Design review of a minibinder against a DUF503 domain-containing protein

The target was a DUF503 domain-containing protein from a Synergistaceae bacterium.

Target sequence: MLRNRGGETTFQLGGVPCYFGILLAELEIPWSRSLKDRRMVVRSLLEKLRKGANVTASDLGPDGAWAMVCLAVATAANDIGQVKSVLDRAEDFLDREAESLDFEMLATRRKVGSYDEFSNREN

Starting binder: MSDKLTPADEDSPEFKFALKIYKFYLESNGLPEIEGPFLSKPSKSESGKDGILFVFRLSEEEALQLIAIQNKNGKYRAEIKPPIPVSEALQ

Predicted structure:
Amino acid sequence: MLRNRGGETTFQLGGVPCYFGILLAELEIPWSRSLKDRRMVVRSLLEKLRKGANVTASDLGPDGAWAMVCLAVATAANDIGQVKSVLDRAEDFLDREAESLDFEMLATRRKVGSYDEFSNREN
Amino acid sequence: MSDKLTPADEDSPEFKFALKIYKFYLESNGLPEIEGPFLSKPSKSESGKDGILFVFRLSEEEALQLIAIQNKNGKYRAEIKPPIPVSEALQ
């Protein structure tokens, strides 16, 4: 947010903070007997994640497995706390949906970082 | 004292779950099983949930960090953290 300086407005394109985060979740659907069963669960999860949060959500496979799912959930913001909060909410959502859709959350991983602070010194 | 890694309670359900995840990780990465020590301490997940941190060797140089978290339905899940040097883990 640009500051108010008594009638002069200046902004700096190259100095905007940018943080990103990704959550990976590994799930098992023990009742699944087909790729169709898997697609039903994954489609529901991805739709609800995208609708309920400022995220991109993707099915990472593995291909051909009907009982295993790896999901990626990613977000970016100008505040690292907001990035962490979005990932926390996505994780909580998956924990709750595990009971509703009868799948198991096996493992999660996450990474949060700063994306190119518009400094080119490292390259 | 509570910050110190100590031998894991190998009879605990959280250890049995964590060991299962560790073995899956080893197999998925083509790594051989390594005998202990298996170390643990109370910890919190990134989102602040209480859990037990387990430290499992991956190689001569690195160890896996895994927090076992019990959900409200009684089932466990893992939060996998970045590996750390074995020298840091096995002091």
């Amino acid at each position: 947010m640009l500051r108010n300086r008594g009638g002069e407005t200046t902004f700096q394109l190259g100095g905007v903070p940018c943080y990103f985060g990704i959550l990976l979740a590994e799930l098992e659907i023990p009742w699944s007997r087909s790729l169709k069963d898997r697609r039903m669960v994954v489609r529901s999860l991805l739709e609800k994640l995208r609708k309920g949060a400022n995220v991109t959500a993707s099915d990472l496979g593995p291909d051909g497995a009907w009982a295993m799912v790896c999901l990626a959930v990613a977000t970016a913001a100008n505040d690292i706390g907001q990035v962490k909060s979005v990932l926390d909410r996505a994780e909580d959502f998956l924990d709750r949906e595990a009971e509703s859709l009868d799948f198991e959350m096996l493992a999660t991983r996450r990474k949060v970082g700063s994306y190119d602070e518009f400094s080119n010194r490292e390259n | 004292m509570s910050d110190k890694l100590t031998p894991a309670d190998e009879d605990s359900p959280e250890f049995k779950f964590a060991l299962k995840i560790y073995k899956f990780y080893l197999e998925s990465n083509g790594l051989p099983e390594i005998e202990g020590p298996f170390l643990s301490k109370p910890s919190k997940s990134e989102s602040g949930k209480d859990g037990i941190l387990f430290v499992f060797r991956l190689s001569e140089e690195e160890a896996l960090q895994l927090i076992a978290i019990q959900n409200k339905n009684g089932k466990y899940r893992a939060e996998i953290k970045p590996p750390i040097p074995v020298s840091e883990a096995l002091q």

The structures and binding effects described here, however plausible, were computed rather than measured.

The verdict on the first candidate, S47A+Y76F+A78K, was greatly reduced predicted binding. In the starting binder, A78 had hydrogen-bonded backbone to backbone with target L106 and T108 while resting against target A107. Lysine may have been too long for this strand pairing, but the candidate had no reliable pose, and the three changes could not be separated.

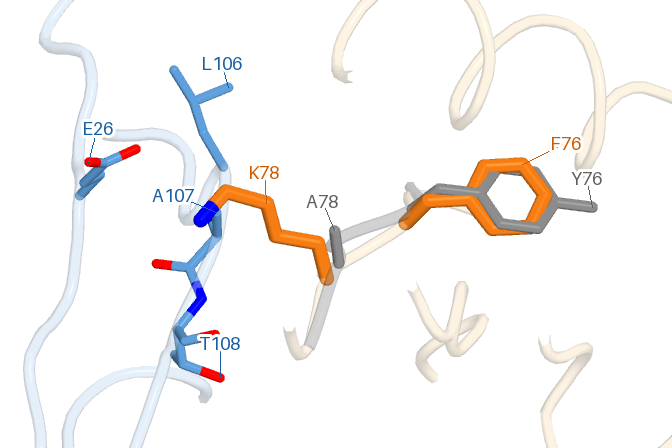
A78K and Y76F laid onto the starting pose, with old side chains gray, new ones orange and target E26, L106, A107 and T108 blue. Throughout, dashed lines are the polar contacts of just the one model drawn; the text follows the consensus of the predictions, so the two can differ.

In the model, S47D+K72E+A78E rendered the binder far less sticky toward the target. No convincing complex formed. Binder S47 had lain against target D88 and binder K72 near target E99, so new acids on these loops may have been repelled, quite apart from any disturbance at A78.

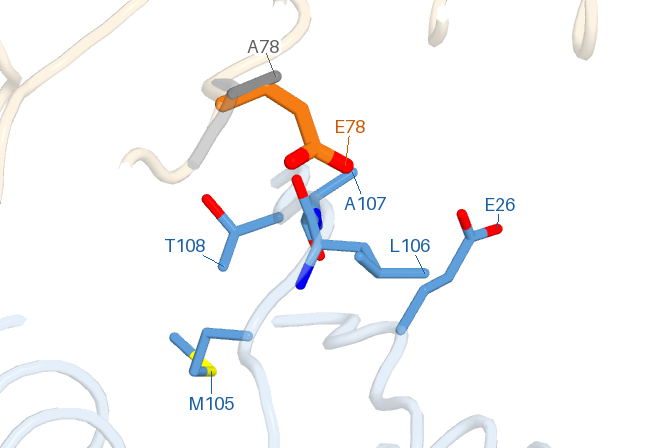
A78E laid onto the starting pose, with target E26 and M105 through T108.

E46D+K75L+A78N was predicted to be strongly detrimental relative to the baseline, still the starting design. Leucine could not replace the salt bridge from binder K75 to target E104, and the strand-pairing alanine was again altered. Without a dependable pose, either explanation remained a guess.

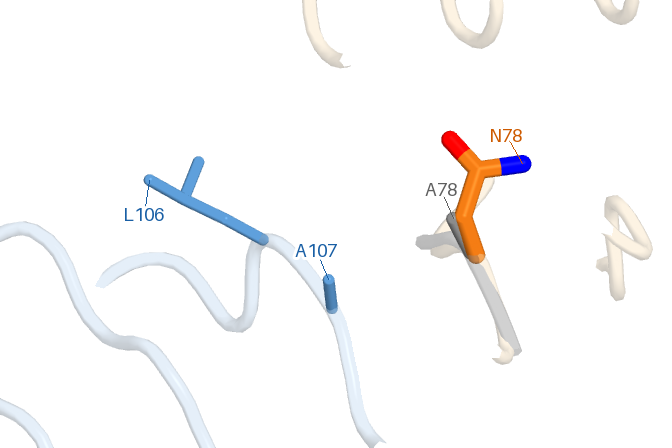
A78N beside target L106 and A107.

Predicted binding, given I21L+E46D+I80V, dropped. Binder L21 gained packing against target L106, and V80 kept the isoleucine's contacts with target T108 and R109. However, the shorter D46 only grazed target R110, binder S47 left target D88, and binder K49 lost its salt bridge to target E91, suggesting that this loop region had loosened.

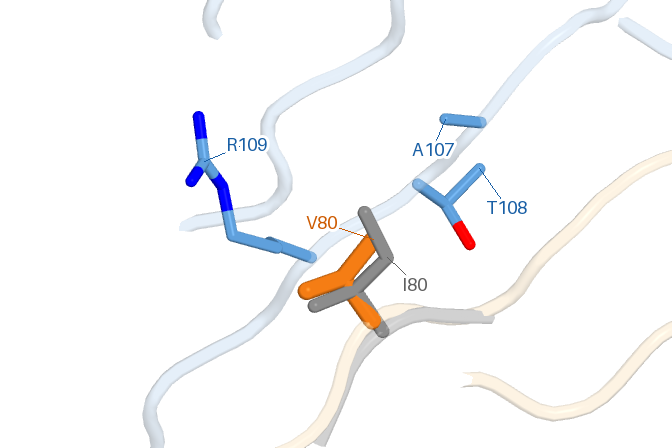
I80V beside target A107, T108 and R109.

The computed verdict on E46D+N71Y+E79R was reduced binding. On the binder's third strand, Y71 gained packing against target D95, A98 and M105 and a hydrogen bond to the M105 backbone. Binder R79 paired with target E91 but approached the positive target R110, which binder D46 no longer held. Those costs may have outweighed the gains.

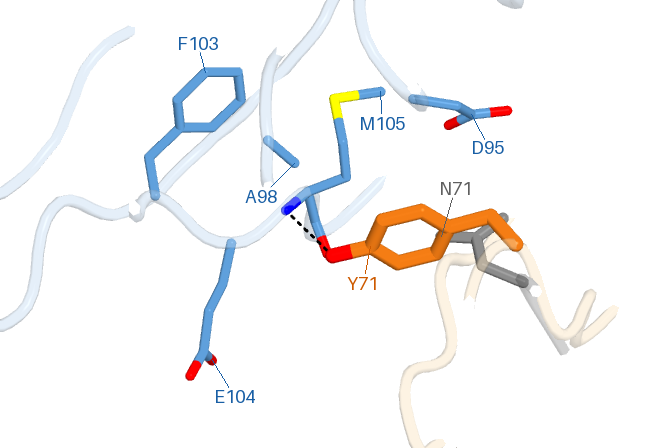
N71Y with target D95, A98 and F103 through M105.

S28Q left the modelled binder about as sticky as before. This position in the first helix had made no steady contact, and the longer glutamine merely brushed target R109. The change was not kept.

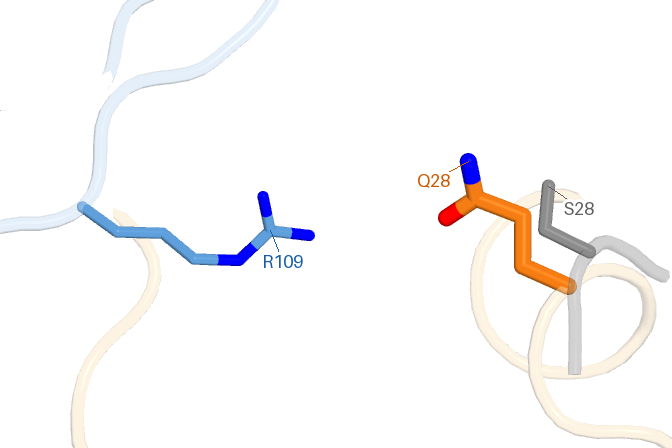
S28Q near target R109.

Relative to the baseline, F17I+S47P+Y76F was expected to harm binding. Proline shifted the loop's contact from target D88 to E91 and R110, while binder K49 traded its salt bridges with target E91 and D92 for a pairing with D95. The more rigid loop may have fitted less well, though proline was not tested alone.

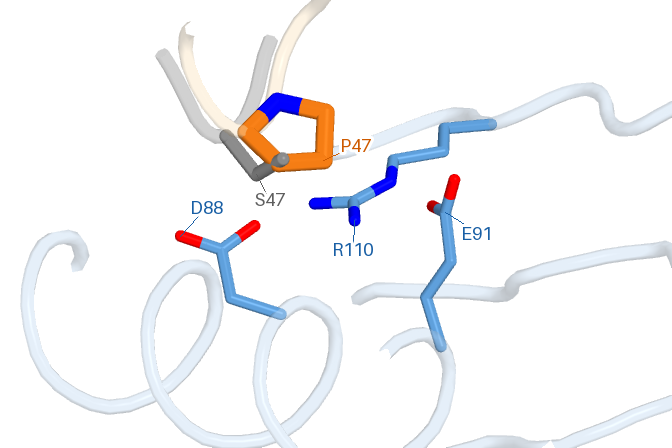
S47P among target D88, E91 and R110.

With N71L, predicted binding rose. The asparagine had scarcely reached target D95, whereas leucine packed against this helix residue. Binder R77 also gained packing and a hydrogen bond with target T108, although binder K49 lost target E91. A moderately sized nonpolar side chain apparently fitted here better than the polar amide. This candidate became the baseline.

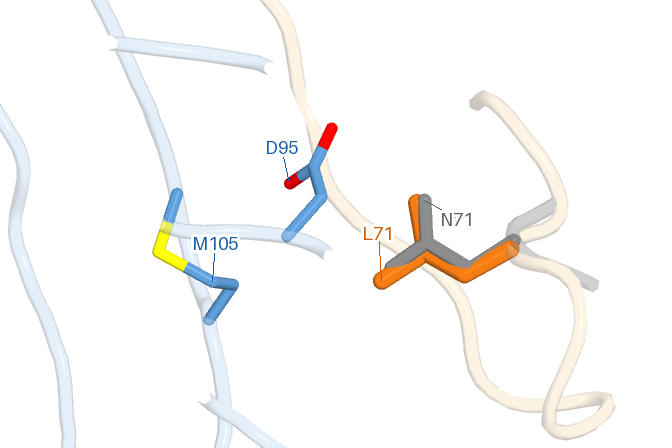
N71L beside target D95 and M105.

The verdict on S47F+L71E+E79A was sharply reduced predicted binding. The binder could not be placed with confidence. Glutamate replaced the useful leucine with a negative charge beside target D95, a plausible source of repulsion, and phenylalanine may have crowded the loop facing target D88.

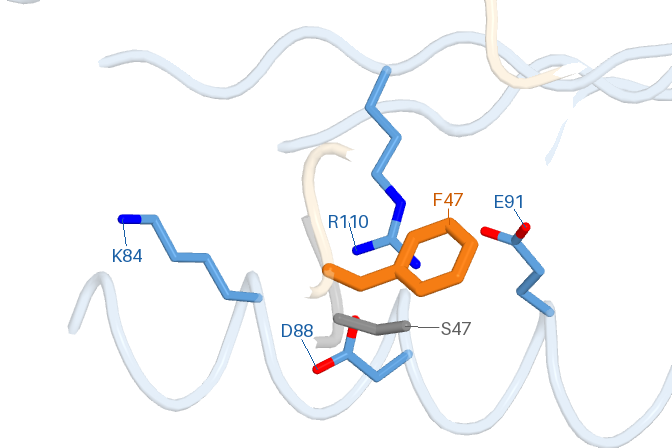
S47F with target K84, D88, E91 and R110.

L71R+R77A+I80V made the binder much less sticky in the prediction. No reliable pose emerged. From the fourth strand, binder R77 had formed salt bridges with target E91 and D95 and lain against target M105 and T108. Alanine could supply neither that charge nor that reach, though losing L71 may also have mattered.

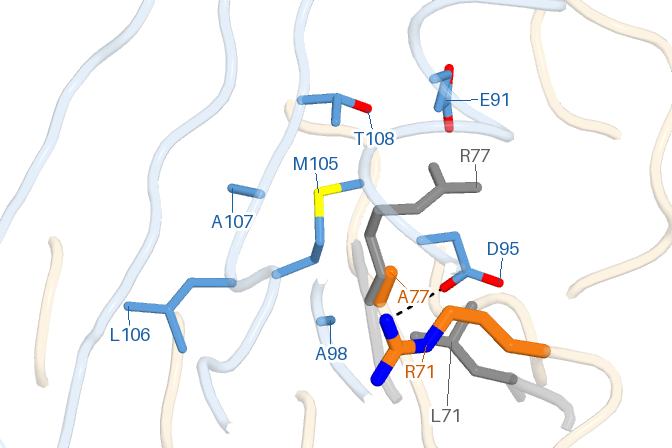
R77A and L71R with target E91, D95, A98 and M105 through T108.

F17R+I21V+E46S was predicted to benefit binding relative to the baseline. In the binder's first helix, F17 and I21 had only skimmed target L106. Now R17 formed a salt bridge with target E104, V21 packed against target A107, and neighbouring K20 paired with target E28. Binder S46 preserved the loop's contact with target R110. The helix appeared better engaged, and all three changes were carried forward.

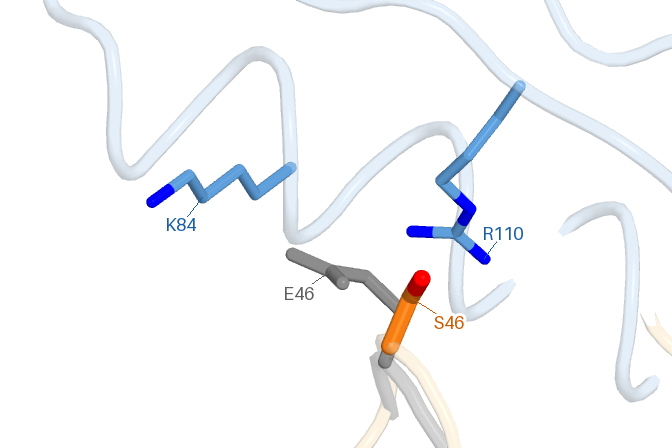
E46S near target K84 and R110.

Computed binding, given D3A+F24L+K72P, rose. Binder P72 settled against target D95 and R96, where lysine had made no lasting contact. L24 touched target L106 less than phenylalanine had, but binder R17 and K20 now packed there, and R17 hydrogen-bonded to the backbone of target M105. Position 3 stayed out of contact. The gain could have come from loop or helix, and the whole set entered the baseline.

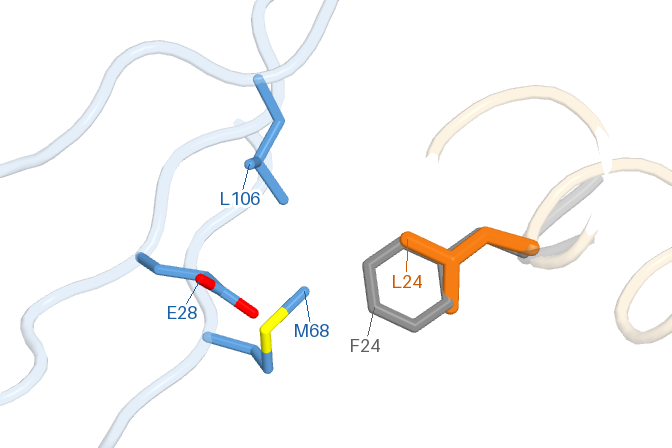
F24L with target E28, M68 and L106.

The modelled verdict on L24I+L71M+E79K was greatly reduced binding. I24 and M71 kept their predecessors' contacts. K79 turned a like-charge approach to target E91 into a salt bridge, but sat near target R110, as arginine had earlier. Binder S46, S47 and P72 lost their packing against target R110, D88 and R96, respectively. Relieving one repulsion may simply have created another.

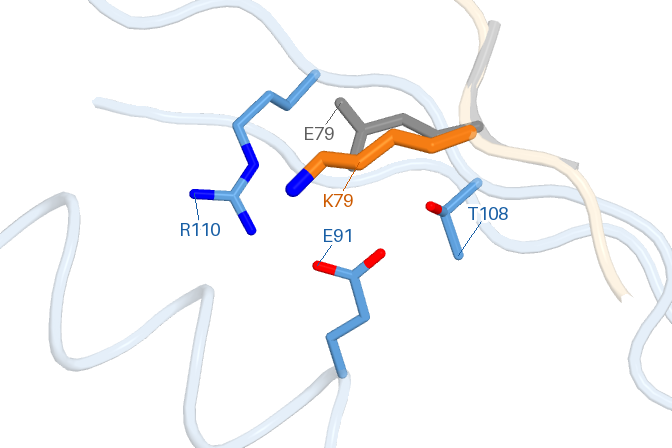
E79K with target E91, T108 and R110.

R17F rendered the binder less sticky in the model. Phenylalanine still lay against target L106 but could form neither the salt bridge to target E104 nor the hydrogen bond to target M105. This single reversion isolated the value of arginine, which probably lay in adding polar contacts to its packing.

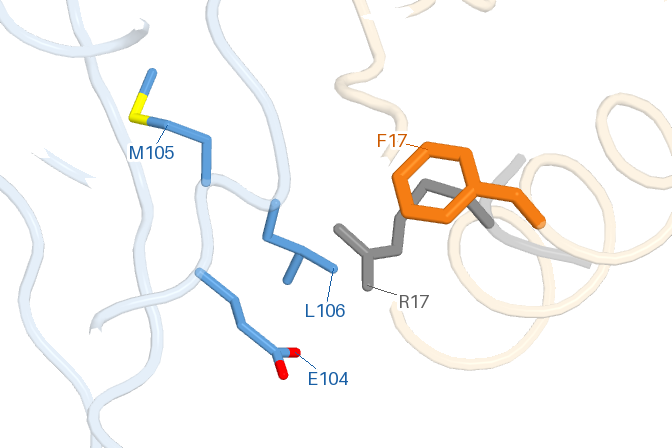
R17F beside target E104, M105 and L106.

Against the baseline, K20A+V21A+E79D was expected to be detrimental. A20 gave up target E28 and L106, and A21 retained only a faint touch on target A107. The shorter D79 no longer sat close to target E91, but any relief apparently failed to offset the trimmed helix contacts.

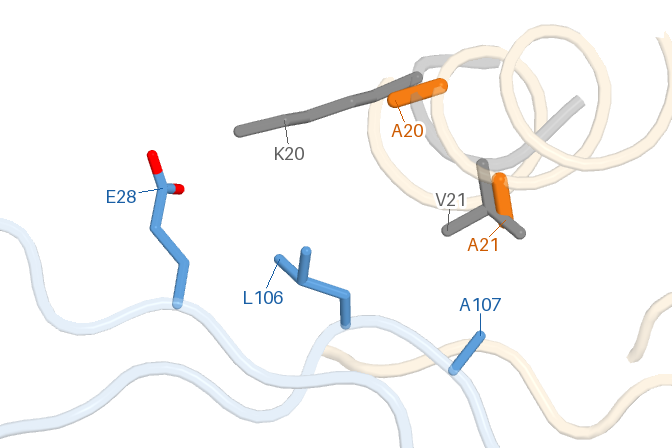
K20A and V21A with target E28, L106 and A107.

Given L71F, predicted binding dropped steeply. Phenylalanine kept contact with target D95 but lost target M105, and binder R17, K20 and V21 all stopped packing against target L106. The rigid ring may have shifted the binder enough to unseat its helix.

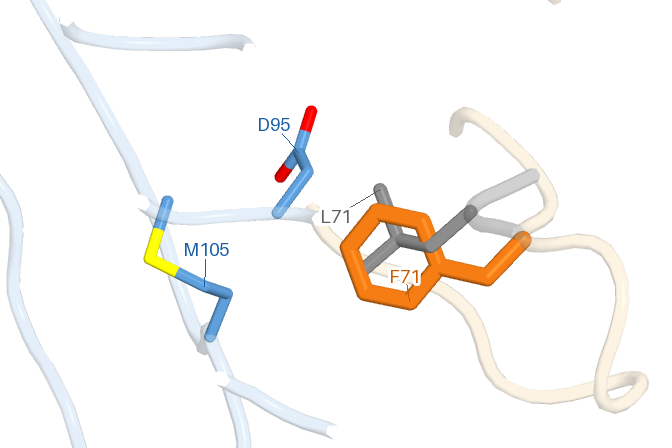
L71F beside target D95 and M105.

The verdict on A78K alone was much weaker predicted binding. The backbone bonds to target L106 and T108 survived, and lysine even added packing against target A107 and a hydrogen bond to the L106 backbone. Yet binder R17 lost its hold on target E104, M105 and L106, suggesting that the long, positive side chain had displaced it.

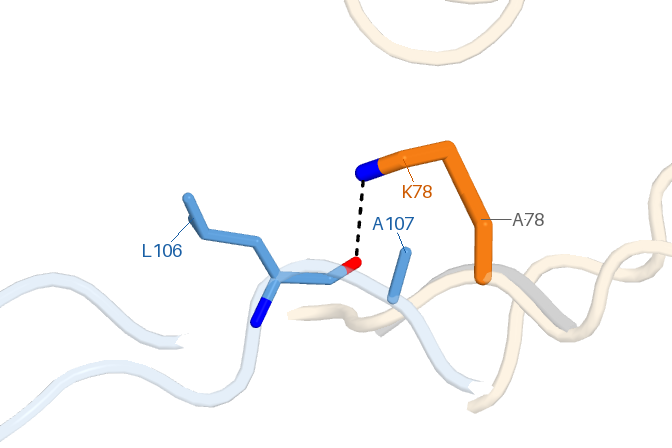
A78K beside target L106 and A107.

K75R+R77D+A78S left the modelled binder far less sticky. It had no trustworthy pose. Aspartate reversed the charge that had bridged target E91 and D95, the likeliest cause, though the other two changes could have contributed.

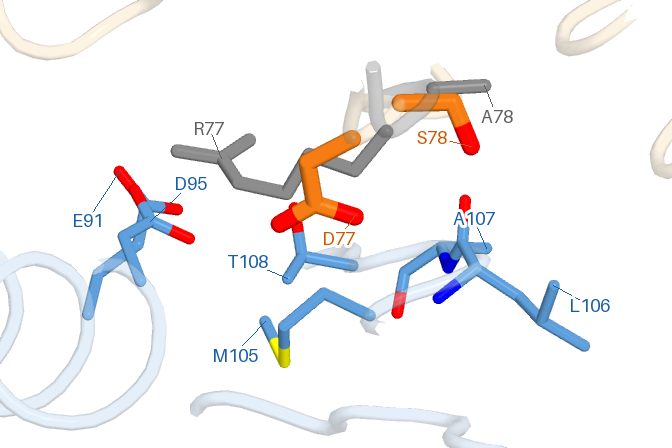
R77D and A78S laid onto the baseline pose, with target E91, D95 and M105 through T108.

The best design combined D3A+F17R+I21V+F24L+E46S+N71L+K72P. It had a confidently modelled interface and was predicted to bind far better than the start.

Final binder: MSAKLTPADEDSPEFKRALKVYKLYLESNGLPEIEGPFLSKPSKSSSGKDGILFVFRLSEEEALQLIAIQLPNGKYRAEIKPPIPVSEALQ

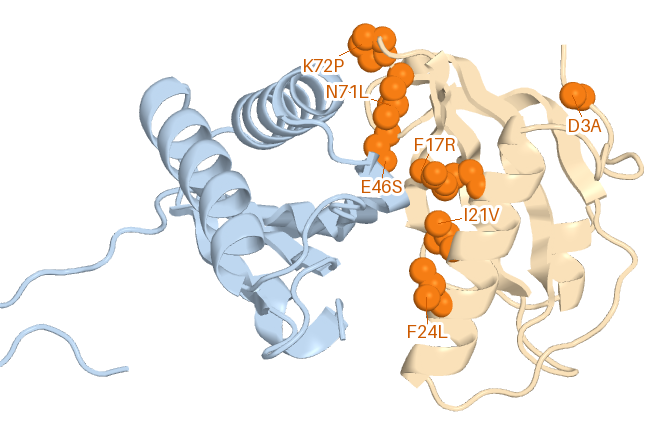
The whole final complex, with the target pale blue, the binder pale orange and side chains that differ from the start as orange spheres.

The predictions favored a binder that paired its fourth strand with target L106 and T108 through the backbones of A78 and I80, and surrounded that pairing with positive side chains. Binder R77 met target E91 and D95, K49 met target D92 and D95, R17 and K75 met target E104, and K20 met target E28. Leucine suited binder position 71, against target D95 and M105, better than asparagine or phenylalanine. Single changes supported R17, L71 and A78, whereas the compact V21, S46 and P72 were favored only within groups.

The predictions argued against lysine at binder position 78 and phenylalanine at 71. Less directly, they disfavored other replacements of A78, removing the positive charge at 75 or 77, and adding acids opposite the target's acidic helix. A positive residue at binder position 79, between target E91 and R110, appeared only in candidates predicted to bind less well. Overall, they favored new contacts that left the binder's strand, helix and loops seated together.